# Designing an antibody Fv against an amidohydrolase

Our target was an amidohydrolase from Terriglobia, or possibly one domain of it.

Target sequence: MSRSILLLIAALLVSCGSPSAPSPVKVIVGAQLDPGHDRPRLEHSVIVIREGKFEAVGPQASTPVPKGAQITSGMGKLITPAPSSALIAAGEPADLVLRNAATKSAEMIMHDGEWLK

The site combined strands and loops, and both antibody variable domains, heavy and light, reached it.

Starting design: VH: DVQLQESGPSLVKPSQTLSLTCSVTGDSVSDDLWSWIRKFPGNRLEYMGYVDYIGETYYNPSLKSRISITRDTSKNQYYLDLNSVTTEDTATYYCANTQKGYWGQGTLVTVSA VL: DIVLTQSPATLSVTPGNSVSLSCRASQSITNYLHWYQQKSHESPRLLIKYASTLESGIPSRFSGSGSGTDFTLSINSVETEDFGMYFCQQTGSNPVTFGGGTKLEIK

The two are predicted to dock like this:
Amino acid sequence: MSRSILLLIAALLVSCGSPSAPSPVKVIVGAQLDPGHDRPRLEHSVIVIREGKFEAVGPQASTPVPKGAQITSGMGKLITPAPSSALIAAGEPADLVLRNAATKSAEMIMHDGEWLK
Amino acid sequence: DVQLQESGPSLVKPSQTLSLTCSVTGDSVSDDLWSWIRKFPGNRLEYMGYVDYIGETYYNPSLKSRISITRDTSKNQYYLDLNSVTTEDTATYYCANTQKGYWGQGTLVTVSA
Amino acid sequence: DIVLTQSPATLSVTPGNSVSLSCRASQSITNYLHWYQQKSHESPRLLIKYASTLESGIPSRFSGSGSGTDFTLSINSVETEDFGMYFCQQTGSNPVTFGGGTKLEIK
């Protein structure tokens, strides 16, 4: 291949093949969770987020945390869907609101597994 | 290859503190949720509490003023202290990672005058 | 606290026959119900998690069903190693609680 073709292929590969590093697996532990859709609240939850989606959502006592995950404590917090009509469940887009549990005030918002605030 | 092993006294007098150690090999105490569970005579199981991956604890409300669960990540151990025991605290005590289904073999602790 | 009521307390069966064990919760726990086996002088062994998910290494003759308040553990063609105690455990509401157990014994 000519040097010009190799440069174009390299530029295209760099443009197409320069992926951002995969987001770390994020886990929120210990929060109260209102998952939406009239599902029962969890008093102490684990939410595992991988590549923009919820991988696992469940009670802290029975929901494993992956090794090497970026853990955030949700103690004293309440997690609710974003938007309020959504469902927080495995396989869904990782969208949520992190709230102070006592005041219900939104503190942080997650969209596609990334914190916005 | 994960193993949990309970150790401590098999006999404790009433009003004393029951203290047990769980030694963990093949996994890290700093990475998971680590529980104490006991089985009374007559096969009744009671979940006592846990210490988690950031050092936060949960205690069964039935035990809350008497129980303490702590960990030492440098020794890869976690501990149970149960204060002011009575004969009603006689049981087989298990350390466990119930998220992954790992249990120690259990240790019988008898509370007797 | 959520009460888990297991029935029957004792179940006698001839090996080769099939059995079902019941666990009923005092309020809805969704699917956060787990089943354990405990043989004499052994630690509890996890069989089923989340009502119906078979734990790795557990024989396929074990299965679980149910949601909400009513749950069933089924054993197709009981084998001699299956005799022992069976407990349900719920993790849907704190504190975590266990059922009183069903003893599976040889007829």

Numbered sequentially along each chain, the site centered on target G58 to K67, flanked by V29, P40 to H44, and I71 to M75. Every structure and effect here came from computational prediction, and none was measured. Each design was built on the baseline, the best design so far, and only improvements were kept.

## 1. Light position 32

We began with Y to L at light position 32, where the CDR-L1 tyrosine rested on target L42, G58 and P59. By the model's reckoning, this was a far weaker binder than the baseline. No reliable pose emerged, so we could only infer that leucine failed to replace the broad ring.

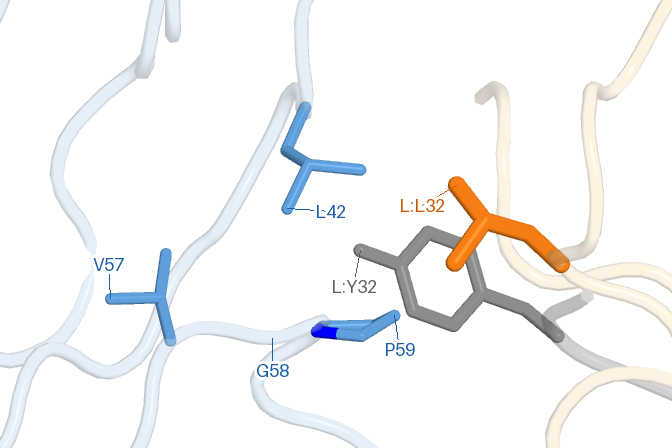
Light Y (gray) to L (orange) at position 32, with target L42, G58 and P59 (blue). In every panel, a dashed line is a polar contact in that particular model; some don't hold up in repeat predictions, and the text doesn't count them.

## 2. Heavy position 54

Next came I to E at heavy position 54, in CDR-H2, where isoleucine lay against target S73. Engineered into the baseline, the replacement greatly loosened predicted binding. The antibody adopted a different pose, with E54 against target S84 and making a backbone hydrogen bond there. The original spot probably suited a charge poorly.

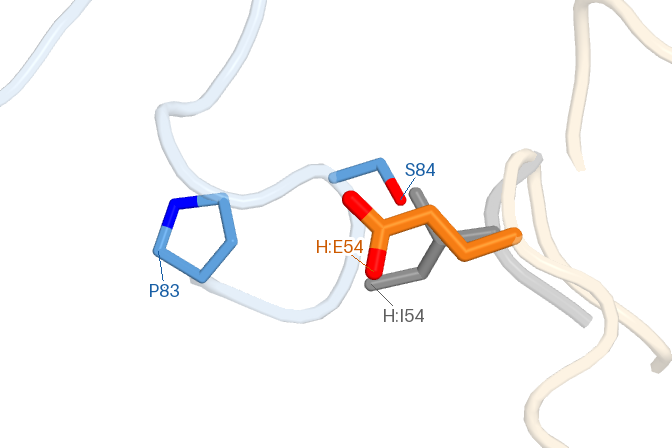
Heavy I to E at position 54, with target P83 and S84 and the old binder overlaid on the new pose.

## 3. Heavy position 33

L to A at heavy position 33 shortened a CDR-H1 side chain that leaned on target Q60. This design was expected to bind less avidly than the baseline. Alanine hardly reached Q60, and despite gains elsewhere, heavy Y53 and E56 lost hydrogen bonds to the target. Leucine's bulk likely supported this region.

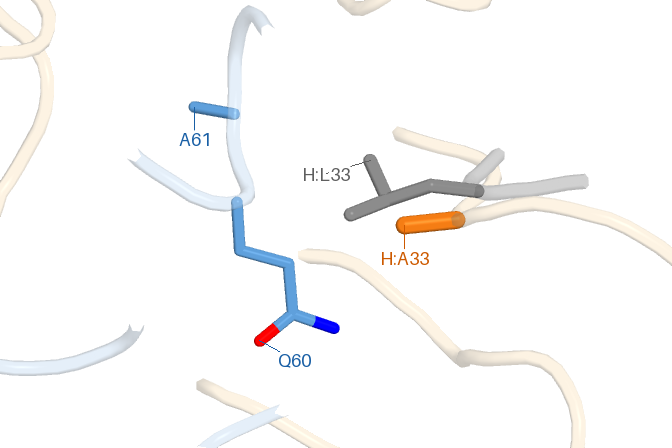
Heavy L to A at position 33, with target Q60 and A61.

## 4. Heavy position 58

Y to F at heavy position 58 removed the hydroxyl from a residue that grazed target H44. Modelled engagement of the target persisted about unchanged. Phenylalanine settled against H44, suggesting that the hydroxyl was dispensable, but the baseline kept its tyrosine.

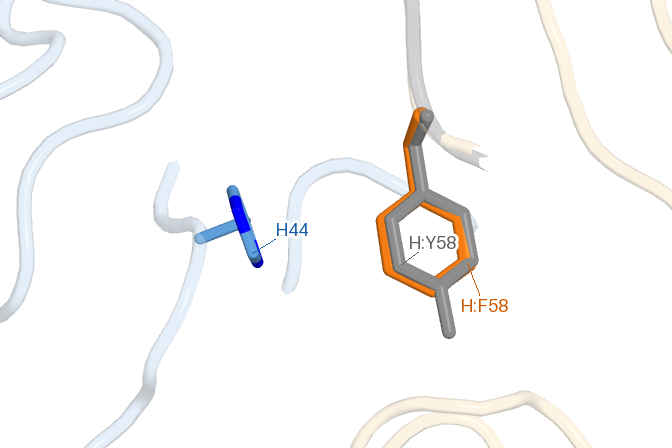
Heavy Y to F at position 58, with target H44.

## 5. Light position 92

G to K at light position 92 added a long side chain where CDR-L3 skimmed target L42 and P59. The computed verdict was detrimental. Lysine hydrogen-bonded to the backbone of target R41, but light Y32 lost its packing against target G58, and light N94 its bond to target H44. The extra bulk may have displaced these neighbors.

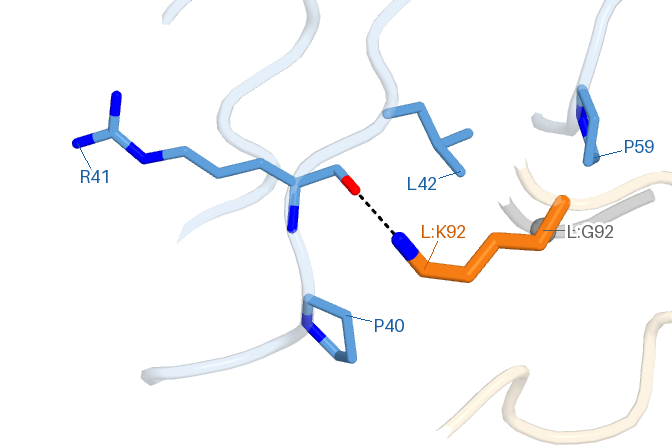
Light G to K at position 92, with target R41, L42 and P59.

## 6. Heavy position 54

I to L at heavy position 54 reshaped the side chain lying against target S73. Predicted binding improved, and this became the baseline. Leucine kept S73 and also reached target I71, so branching one carbon farther out apparently gave a better hydrophobic fit to that strand.

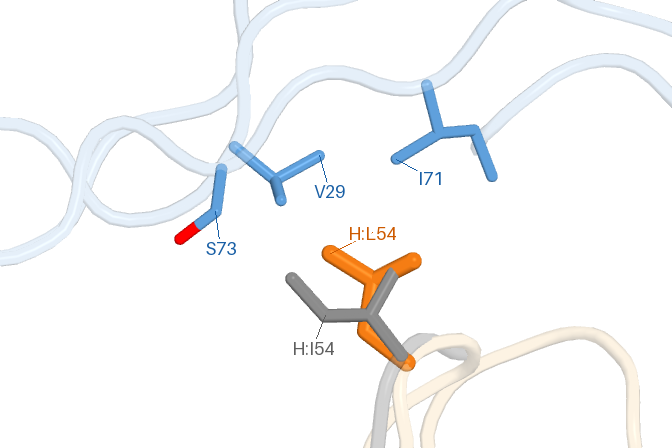
Heavy I to L at position 54, with target V29, I71 and S73.

## 7. Heavy position 99

In CDR-H3 came Q to F at heavy position 99. Glutamine had hydrogen-bonded to the target backbone at Q60 and T63 and lain along S62 to P64. The model rated this about as good a binder as the baseline. The ring covered target Q60 to T63, perhaps repaying the lost bonds with packing. Glutamine stayed.

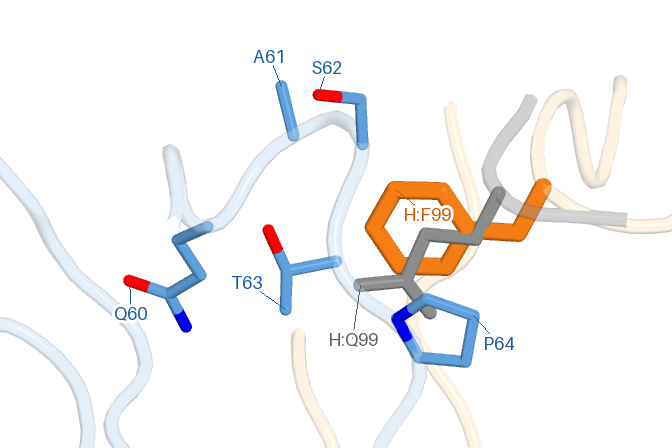
Heavy Q to F at position 99, with target Q60 to P64.

## 8. Heavy position 53

Y to F at heavy position 53 altered a tyrosine that touched target V29, V65 and I71 and hydrogen-bonded to Q60. Built into the baseline, it sharply weakened predicted binding. Phenylalanine retained only V29 and I71, and light N94 lost a backbone hydrogen bond to target E43. The hydroxyl may have mattered through its bond or by seating the ring.

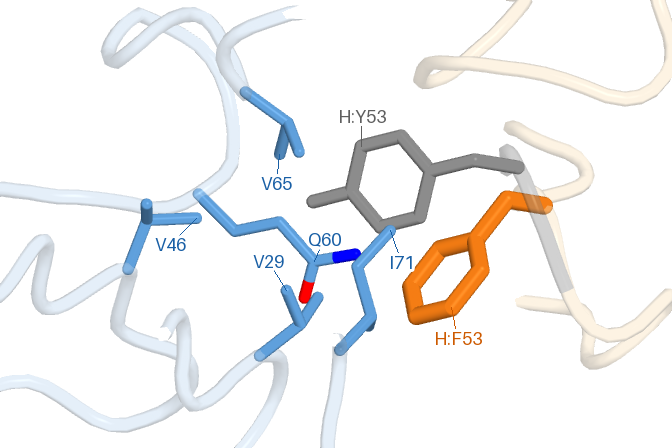
Heavy Y to F at position 53, with target V29, Q60, V65 and I71.

## 9. Heavy position 54

L to N at heavy position 54 put an amide where leucine met target I71 and S73. This design was expected to bind far less avidly than the baseline. Asparagine only brushed target V29 and S73, while heavy Y50 and D52 lost interactions with target Q60. Like glutamate, it was probably too polar for this patch.

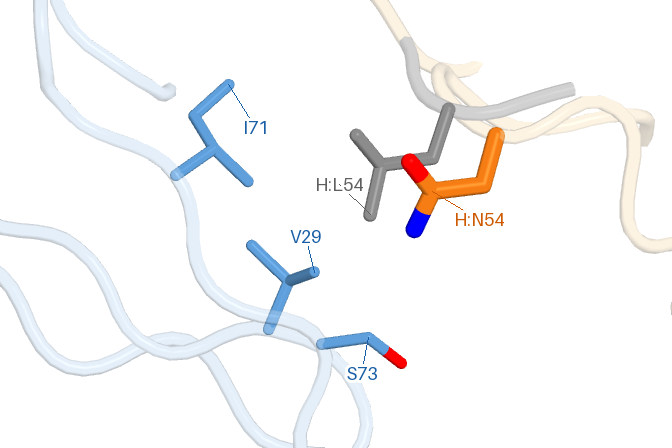
Heavy L to N at position 54, with target V29, I71 and S73.

## 10. Light position 28

S to R at light position 28 enlarged a residue in glancing contact with target P40. Computed engagement remained much the same. Arginine scarcely touched P40 either, suggesting a position too peripheral to matter much.

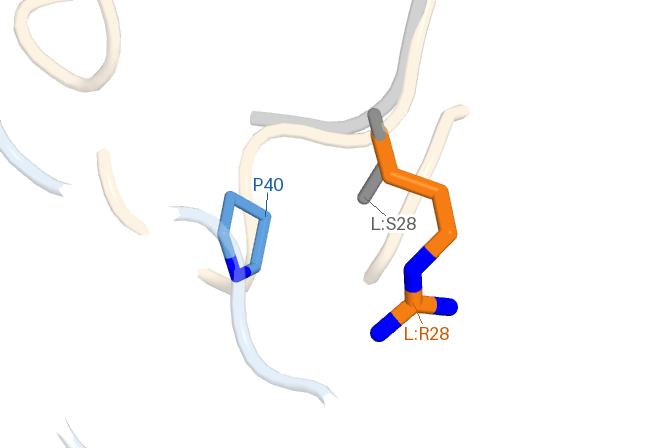
Light S to R at position 28, with target P40.

## 11. Heavy position 100

K to H at heavy position 100 replaced a lysine lying near target K67. The model's verdict was beneficial, and histidine joined the baseline. It rested on target P64, and heavy Q99 gained a backbone-to-backbone bond with target A61, although heavy D31 lost its salt bridge to K67. Relief of charge repulsion and added packing plausibly both helped.

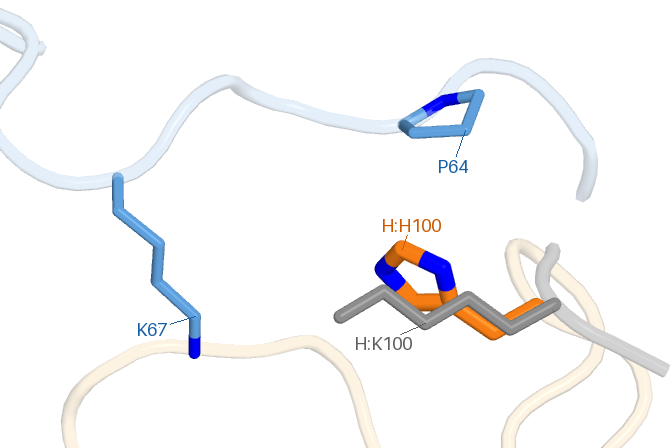
Heavy K to H at position 100, with target P64 and K67.

## 12. Light position 94

N to D at light position 94 charged a residue that hydrogen-bonded to target H44. Predicted binding held roughly steady. Aspartate kept that bond and added packing and a backbone hydrogen bond with target E43, whose like charge may have offset those gains. Heavy Y53 also lost its bond to target Q60.

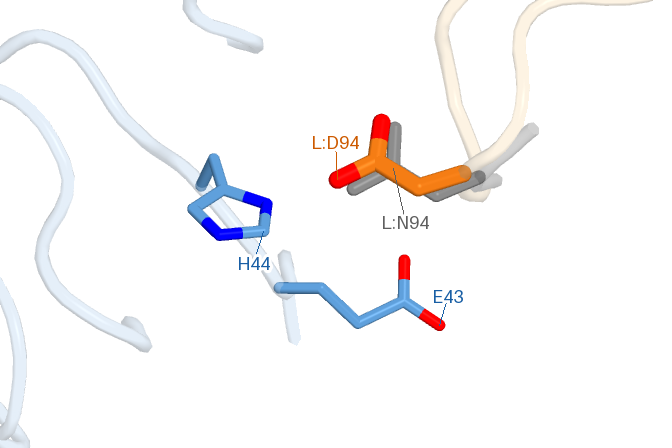
Light N to D at position 94, with target E43 and H44.

## 13. Heavy position 99

Q to W at heavy position 99 replaced the glutamine now bonded to the target backbone at Q60, A61 and T63. In the model's estimation, this was a weaker binder than the baseline. Tryptophan still lay along target S62 to P64 but lost those bonds, and heavy H100 left P64. Unlike phenylalanine, it was perhaps too bulky to compensate.

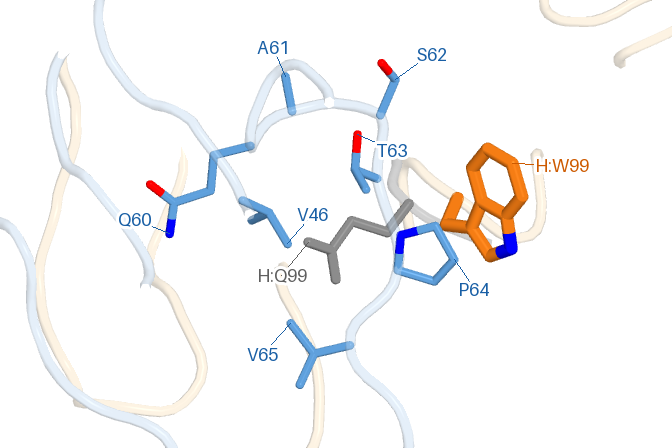
Heavy Q to W at position 99, with target Q60 to V65.

## 14. Light position 55

E to Q at light position 55 neutralized a CDR-L2 residue with no consistent target contact. Introduced into the baseline, it essentially preserved predicted binding. Glutamine likewise made no lasting contact, which probably explained the indifference, although light K49 gained a bond to the backbone of target S62.

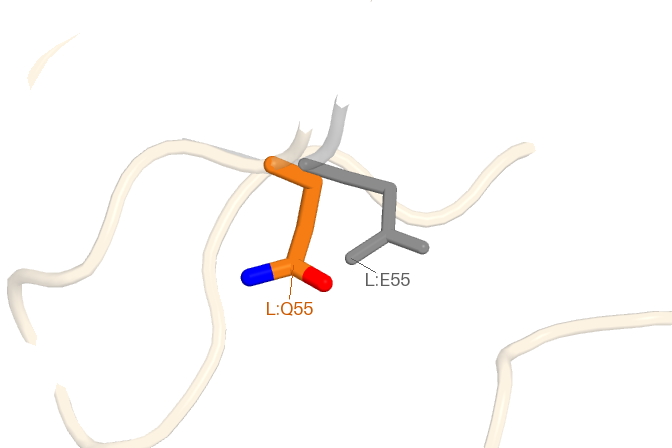
Light E to Q at position 55, with no target residue near enough to draw.

## 15. Heavy position 52

D to N at heavy position 52 neutralized a hydrogen-bond partner of target Q60. This design was expected to bind more avidly, and became the baseline. Asparagine kept the bond, while heavy Y53 lost its own to Q60, hinting that Y53's hydroxyl mattered for more than that bond. The contacts did not explain the gain, though a neutral amide may have been easier to bury.

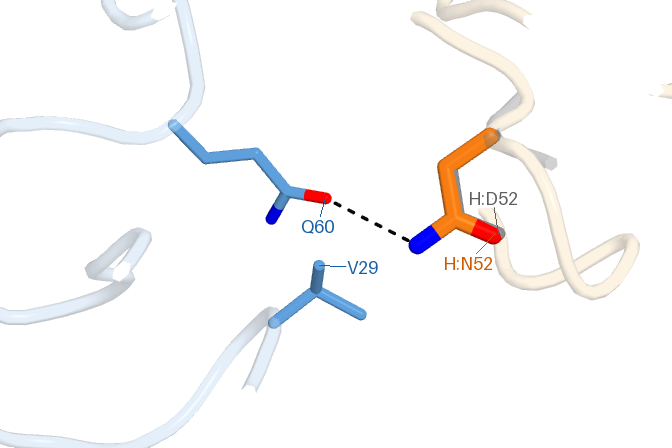
Heavy D to N at position 52, with target V29 and Q60.

## 16. Heavy position 33

L to D at heavy position 33 placed a carboxylate where leucine pressed against target Q60. Modelled engagement waned. Aspartate hydrogen-bonded to Q60, but despite other gains, heavy N52 lost its bond there and heavy Q99 its bond to target T63. As with alanine, leucine's nonpolar bulk was probably missed.

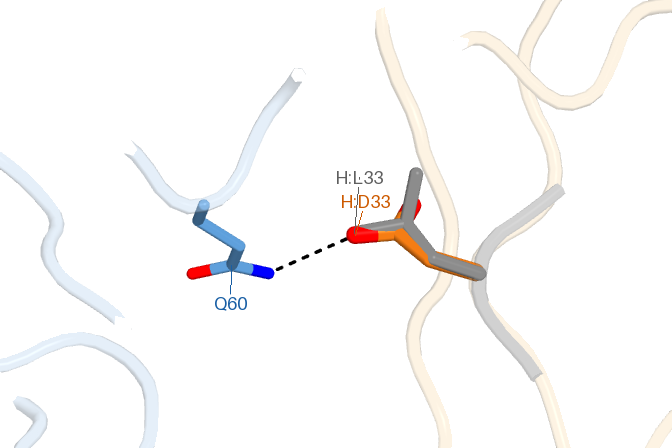
Heavy L to D at position 33, with target Q60.

## What the predictions favored

The best design carried three heavy-chain replacements: D to N at position 52, I to L at position 54, and K to H at position 100. It was predicted to bind far better than the start, with a confidently modelled interface.

Final design: VH: DVQLQESGPSLVKPSQTLSLTCSVTGDSVSDDLWSWIRKFPGNRLEYMGYVNYLGETYYNPSLKSRISITRDTSKNQYYLDLNSVTTEDTATYYCANTQHGYWGQGTLVTVSA VL: DIVLTQSPATLSVTPGNSVSLSCRASQSITNYLHWYQQKSHESPRLLIKYASTLESGIPSRFSGSGSGTDFTLSINSVETEDFGMYFCQQTGSNPVTFGGGTKLEIK

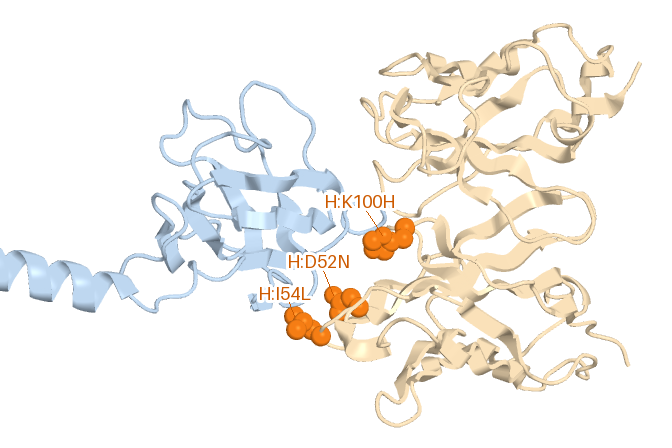
The final complex, with the target pale blue, the binder pale orange and the changed side chains as orange spheres.

So what did this target want? Around its Q60, the predictions favored nonpolar bulk at heavy 33 and a neutral amide at heavy 52, alongside the untested heavy Y50. Against its V29, I71 and S73, they favored tyrosine at heavy 53 and leucine at heavy 54. Along its Q60 to P64 loop, they favored backbone-bonding glutamine at heavy 99, with phenylalanine tolerated, and histidine at heavy 100. Over its L42 and P59, they favored tyrosine at light 32.

Replacements at heavy 58 and light 28, 55 and 94 mattered little. The predictions argued against polar residues at heavy 54, small or acidic ones at heavy 33, and losing either the hydroxyl at heavy 53 or the ring at light 32. They also disfavored tryptophan at heavy 99, lysine at light 92, and a positive charge beside target K67.